# A Two-Helix Minibinder for Ribosome Modulation Factor

A tyrosine sits on a helix of ribosome modulation factor, with a phenylalanine one turn before it and an isoleucine one turn after. This gammaproteobacterial protein was the target of a 74-residue minibinder. All structures and binding effects described here were predicted by computation, and none was measured in an experiment.

Target sequence: MKRQKRDQTERAFVKGYQAGIEGRSKSLCPHESGLARQQWLNGWRESRMDQWDGYSRLAQVQKITNLHPMSMSG

Starting binder sequence: HNRSRYRRIVTEILKLKHMLKILRRMLAAAARNGDVDAVRYLKRLISMLERRIADLERELEELRRRRAEDEDDD

The tyrosine is the target's Tyr17. In the starting model, the binder's first helix ran past it, from the target's Glu10 and Phe13 toward Asp50 and Leu58. The second helix rested on the target's Val61, Ile64 and Thr65 and, near its far end, reached a charged patch around Glu10. Every substitution below was made in the binder, on the best design so far.

## 1. Position 6

Arginine in place of Tyr6 was disfavored by the calculation. The tyrosine, early in the first helix, had lain against the target's Glu10. Although arginine can pair with glutamate, this candidate had no reliable bound arrangement. A broad ring may have suited the spot better than another positive charge in an arginine-rich segment.

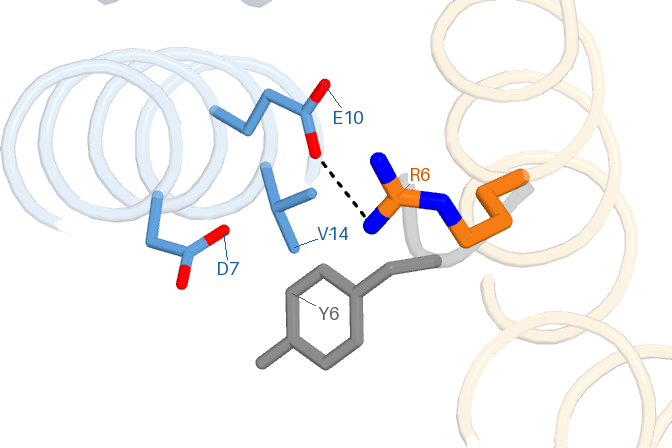
Arginine in place of Tyr6 near the target's Asp7, Glu10 and Val14, with the old side chain gray, the new one orange and target residues blue. In every panel, a dashed line is a polar contact in that particular model; the discussion ignores those that don't recur across predictions.

## 2. Position 67

With methionine in place of Arg67, predicted affinity was much lower. From the second helix, the arginine had formed salt bridges with the target's Asp7 and Glu10, despite lying close to the target's positively charged Arg6. Methionine is similarly long but uncharged, and the complex could no longer be modelled with confidence. The attraction to the acidic patch probably outweighed the nearby repulsion.

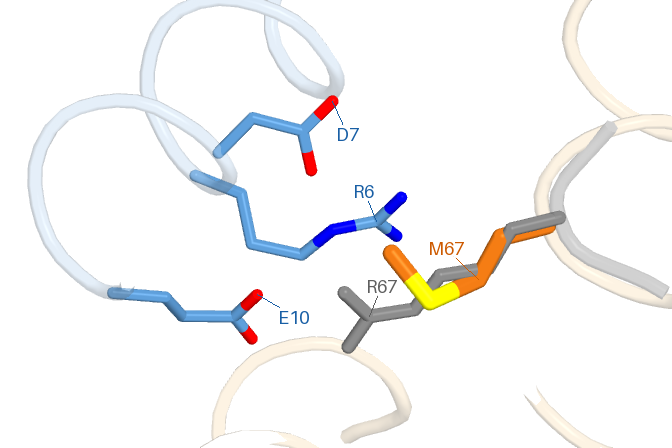
Methionine in place of Arg67, overlaid on the earlier pose, with the target's Arg6, Asp7 and Glu10.

## 3. Position 15

Leucine in place of Lys15 greatly improved predicted binding. The lysine, midway along the first helix, had touched the target's Asp50 but held its charge near the target's Arg57. Leucine kept the Asp50 contact and added the target's Gln51, while the binder's Met19 settled against the target's Gly54, Tyr55 and Leu58. Removing the repulsion plausibly let the helix seat more closely. Leu15 was carried forward.

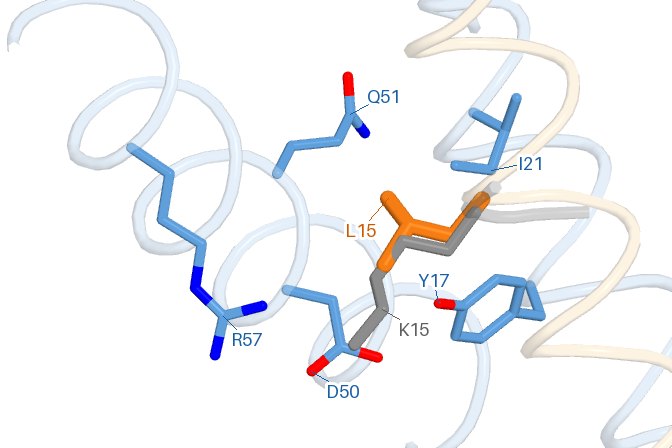
Leucine in place of Lys15 among the target's Tyr17, Ile21, Asp50, Gln51 and Arg57.

## 4. Position 61

Alanine in place of Glu61 left predicted binding essentially unchanged. Neither side chain made a lasting contact with the target from this part of the second helix, so the lost charge had no evident role in recognition. Glu61 was kept.

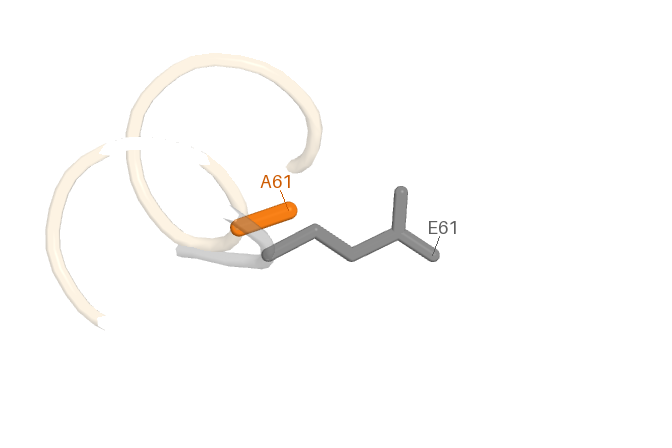
Alanine in place of Glu61, with no target residue near enough to be drawn.

## 5. Positions 10, 14, 15 and 22

This candidate combined leucine in place of Val10, proline in place of Leu14, alanine in place of Leu15 and phenylalanine in place of Ile22. It was strongly disfavored by the calculation.

The original residues lined the first helix, covering the target's Val14, Tyr17, Gln18, Asp50, Gln51, Tyr55 and Leu58. No dependable pose emerged for their replacements. Proline is a natural suspect, since it lacks the backbone hydrogen that a helix needs for hydrogen bonding, but its effect was not separated from the others.

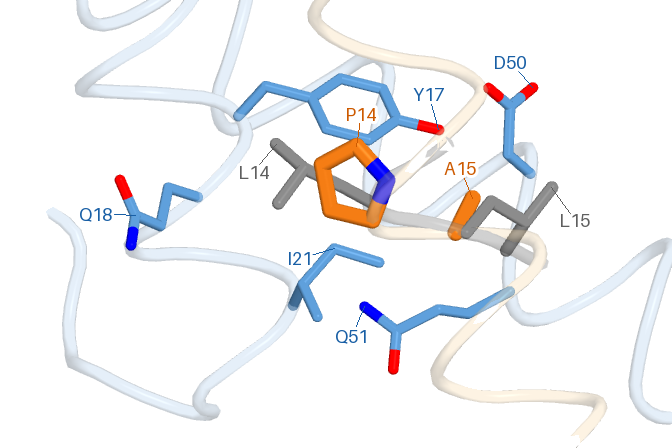
Proline in place of Leu14 and alanine in place of Leu15, overlaid on the earlier pose, with the target's Tyr17, Gln18, Ile21, Asp50 and Gln51.

## 6. Position 30

Predicted affinity stayed about level with methionine in place of Ala30. The alanine, late in the first helix, had grazed the target's loop residue Leu67, and the longer methionine found no consistent partner. Elsewhere, the binder's His18 gained packing and a hydrogen bond with the target's Gln51, without evident benefit. Ala30 remained.

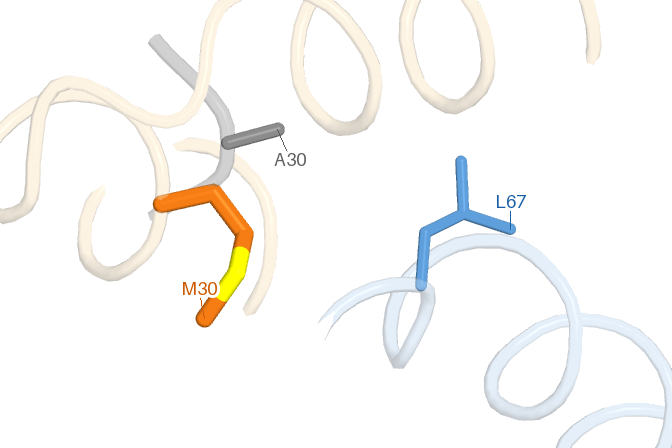
Methionine in place of Ala30 near the target's Leu67.

## 7. Position 7

Histidine in place of Arg7 was expected to reduce affinity sharply. The arginine had stretched from the first helix across the target's Phe13 and formed a hydrogen bond with its Gln39. With histidine, the binder's placement became uncertain. The rigid ring may have fitted poorly beside Phe13, though the contacts did not establish a cause.

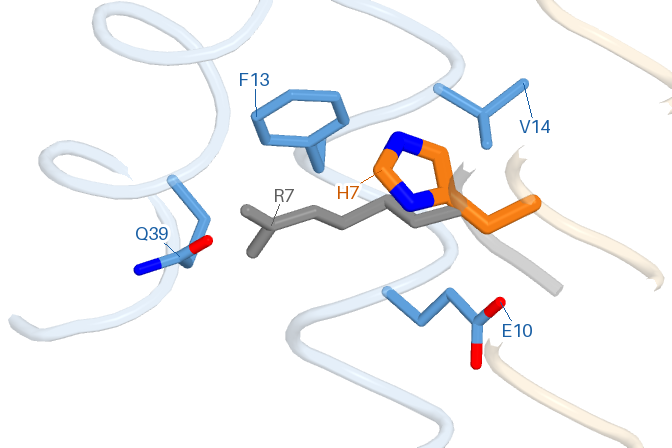
Histidine in place of Arg7 near the target's Glu10, Phe13, Val14 and Gln39.

## 8. Position 18

Tryptophan in place of His18 gave higher predicted affinity. In the middle of the first helix, histidine had touched the target's Ile21 and made a hydrogen bond to Tyr55. Tryptophan gave up that bond but spread across the target's Ile21, Gln51, Gly54, Tyr55 and Leu58.

Glycine has no side chain, so Gly54 probably left room for the large ring. Some of this surface changed hands: the binder's Leu15 lost Gln51, and its Met19 lost Gly54 and Tyr55. The candidate became the best design so far.

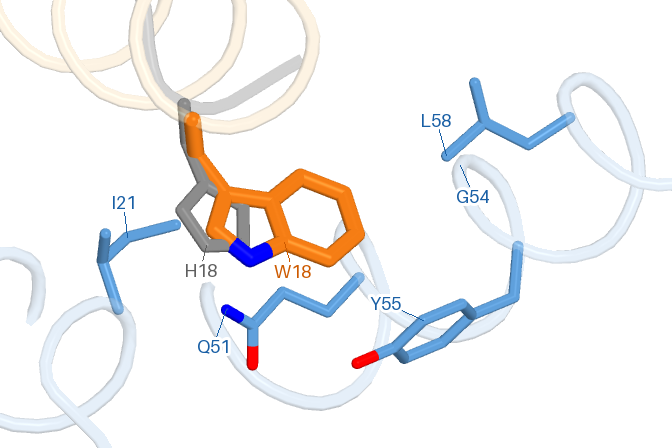
Tryptophan in place of His18 among the target's Ile21, Gln51, Gly54, Tyr55 and Leu58.

## 9. Positions 14, 29, 33 and 71

Isoleucine in place of Leu14, glutamine in place of Ala29, glutamate in place of Asn33 and alanine in place of Glu71 were introduced together. Predicted binding was improved.

Ile14 kept the leucine's contacts with the target's Tyr17 and Gln18 and extended to Ile21. At the end of the first helix, where neither old residue had a steady partner, Gln29 met the target's Met70 and Glu33 brushed its Leu67. Position 71 only skimmed the target's Arg3 before and after, while the binder's Ser4 gained packing against the target's Glu10. Broader coverage may explain the gain, but no single substitution could be credited. All four were carried forward.

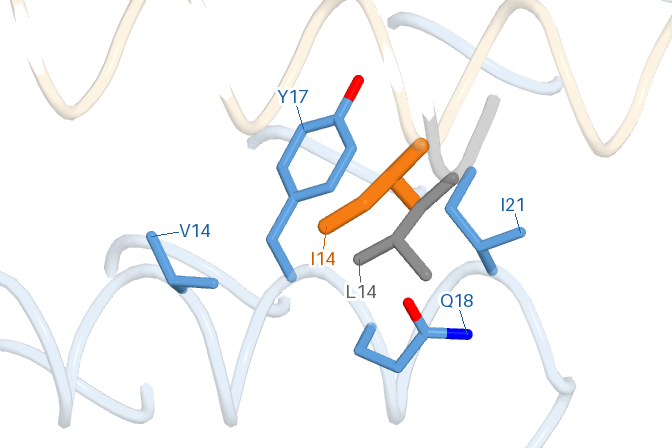
Isoleucine in place of Leu14 beside the target's Val14, Tyr17, Gln18 and Ile21.

## 10. Position 3

Alanine in place of Arg3 made no appreciable difference to predicted affinity. This binder loop residue had formed a salt bridge with the target's Glu46 in the starting model, but by now had no persistent contact, and alanine made none either. The arginine stayed.

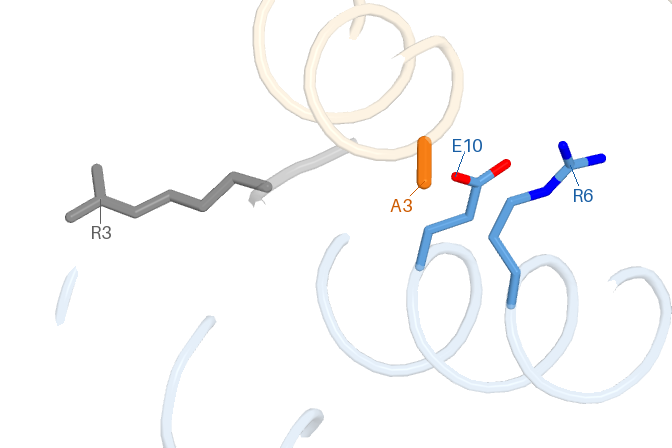
Alanine in place of the binder's Arg3, with the old binder overlaid on the new pose, near the target's Arg6 and Glu10.

## 11. Positions 7, 15, 33 and 71

Asparagine in place of Arg7, phenylalanine in place of Leu15, phenylalanine in place of Glu33 and isoleucine in place of Ala71 together left predicted binding much as it was.

Asn7 kept the contact with the target's Phe13 and added Glu10. Phe15 reached the target's Tyr17 and Gly54 as well as Asp50, Phe33 rested on its Leu67, and Ile71 remained at the fringe of its Arg3. The binder's own Arg3 gained the target's Phe13 and Glu46, while Ser4 lost its packing on Glu10.

Gains and losses may have cancelled. Arginine was evidently not indispensable at position 7 in this setting, where it had already lost its bond to the target's Gln39. The set was not adopted.

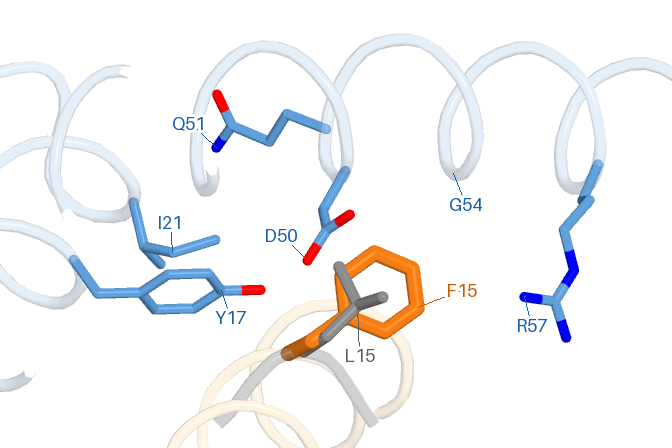
Phenylalanine in place of Leu15 among the target's Tyr17, Ile21, Asp50, Gln51, Gly54 and Arg57.

## 12. Position 38

The calculation was indifferent to glycine in place of Ala38. Removing this methyl group from the second helix loosened the contact with the target's Thr65. The binder's Tyr41 and Leu42 also bordered that threonine, perhaps making the loss easy to absorb. Ala38 was retained.

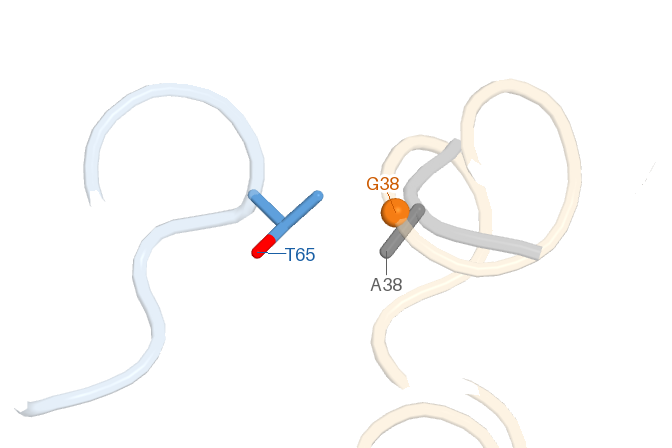
Glycine in place of Ala38 beside the target's Thr65.

## 13. Positions 22, 25, 30 and 33

The first helix received phenylalanine in place of Ile22, tyrosine in place of Arg25, phenylalanine in place of Ala30 and tyrosine in place of Glu33. Predicted affinity was lower.

Phe22 held the target's Leu58 but lost Met72, and Phe30 met the target's Thr65 instead of Leu67. Neither tyrosine preserved its predecessor's light contact with the target's terminal loop. The rings may collectively have been too bulky for that loop to lie against the helix, although individual effects were unresolved.

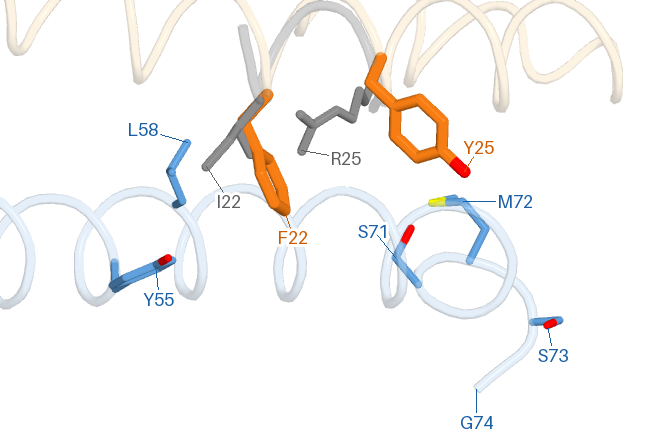
Phenylalanine in place of Ile22 and tyrosine in place of Arg25, with the target's Tyr55, Leu58 and Ser71 through Gly74.

## 14. Position 74

With glutamine in place of Asp74, predicted binding was unchanged. At the tip of the binder's tail, aspartate had no regular partner, and glutamine made only glancing contact with the target's Arg3. Such a loose encounter probably offered little, and Asp74 was kept.

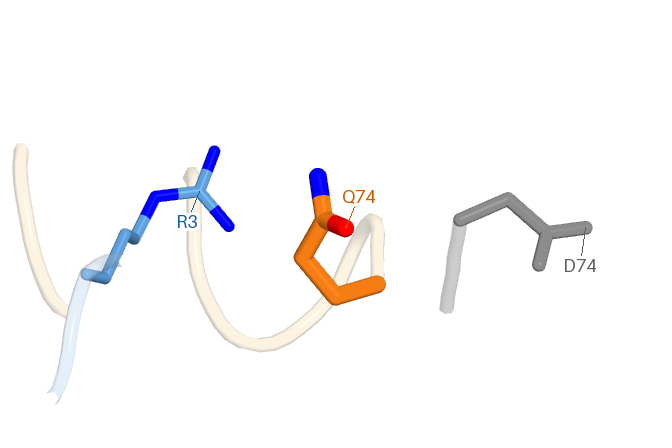
Glutamine in place of Asp74, with the old binder overlaid on the new pose, near the target's Arg3.

## 15. Position 33

Glutamine in place of Glu33 was neither favored nor disfavored by the calculation. The neutral amide brushed the target's His68 in addition to Leu67, and the binder's Gln29 came to rest on Leu67. Charge seemed unimportant at this edge of the interface. Glu33 stayed.

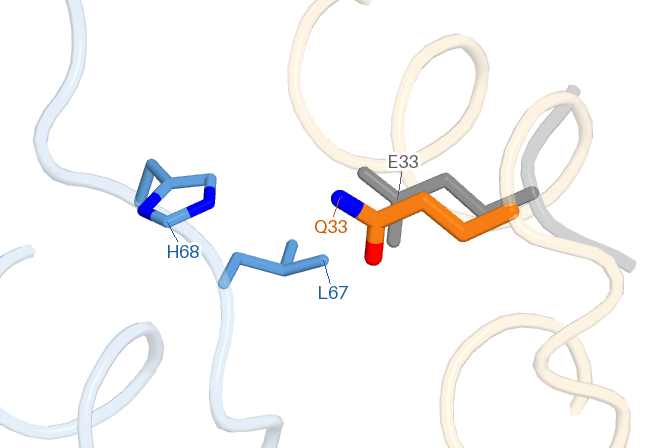
Glutamine in place of Glu33 near the target's Leu67 and His68.

## 16. Position 45

Predicted affinity held steady with methionine in place of Leu45. Both side chains reached from the second helix to the target's Val61, suggesting that either a branched or a straight nonpolar chain could cover it. The leucine was retained.

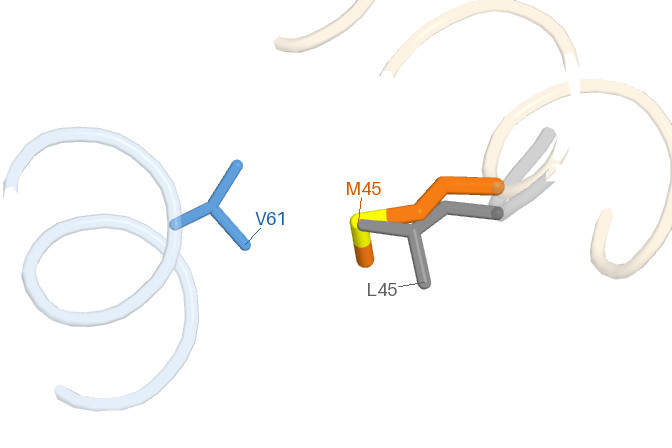
Methionine in place of Leu45 against the target's Val61.

## 17. Position 22

Valine in place of Ile22 had little effect on predicted binding. Shorter by one carbon, it still lay against the target's Leu58 but no longer reached Met72. The Met72 contact therefore appeared dispensable, and its loss alone was unlikely to explain candidate 13. Ile22 remained.

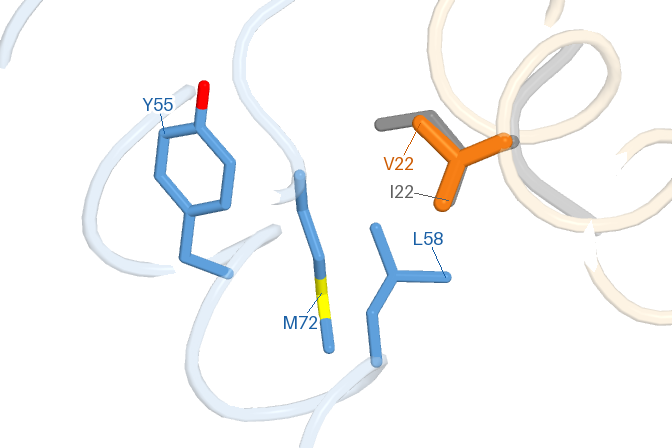
Valine in place of Ile22 near the target's Tyr55, Leu58 and Met72.

## 18. Position 25

Alanine in place of Arg25 left predicted affinity about the same. The arginine had swept lightly along the target's tail from Met70 to Gly74, whereas alanine had no stable contact. Passing contacts with a terminal loop apparently counted for little. The substitution was not taken up.

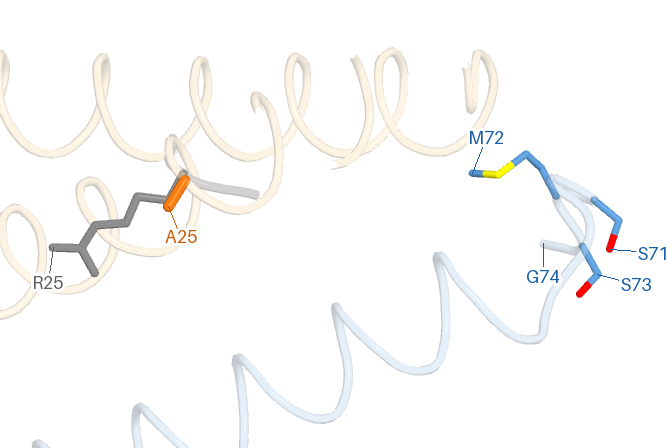
Alanine in place of Arg25 near the target's Ser71, Met72, Ser73 and Gly74.

## What the target wants from a binder

The best design overall was candidate 9, which carried Ile14, Leu15, Trp18, Gln29, Glu33 and Ala71. Its interface was modelled with confidence, and its predicted affinity was much higher than that of the starting binder.

Final binder sequence: HNRSRYRRIVTEIILLKWMLKILRRMLAQAAREGDVDAVRYLKRLISMLERRIADLERELEELRRRRAEDADDD

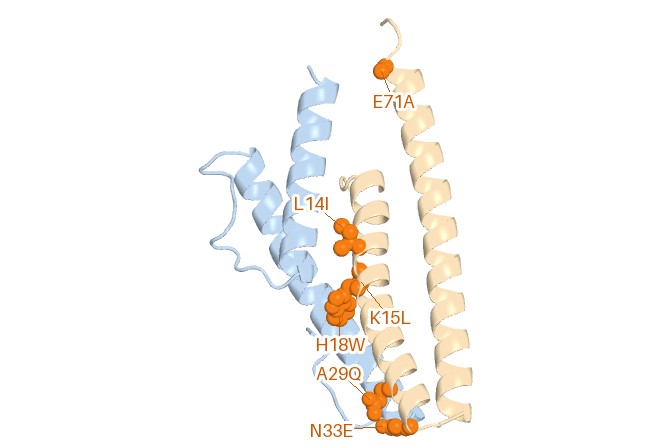
The whole final complex, with the target pale blue, the binder pale orange and side chains that differ from the start as orange spheres.

The predictions favor an unbroken first helix with a largely nonpolar face. Binder position 15 suits an uncharged, hydrophobic residue such as leucine near the target's Asp50 and Arg57. Position 18 suits a broad ring spanning the target's Ile21, Gly54, Tyr55 and Leu58. Aliphatic side chains fit on either side, at position 14 against the target's Tyr17 and at position 22 against its Leu58. On the second helix, leucine or methionine at position 45 can cover the target's Val61.

At the charged end of the site, the predictions favor keeping the binder's Tyr6 against the target's Glu10 and its Arg67 in a salt bridge with that same residue. They argue against lysine at position 15, arginine at 6, histidine at 7 and methionine at 67. More tentatively, because these came in combinations, they discourage proline within the first helix and clustered aromatic rings beside the target's terminal loop. Single substitutions at binder positions 3, 25, 30, 33, 38, 61 and 74 barely moved predicted binding, leaving the middle of the first helix as the place where better fit was most clearly rewarded.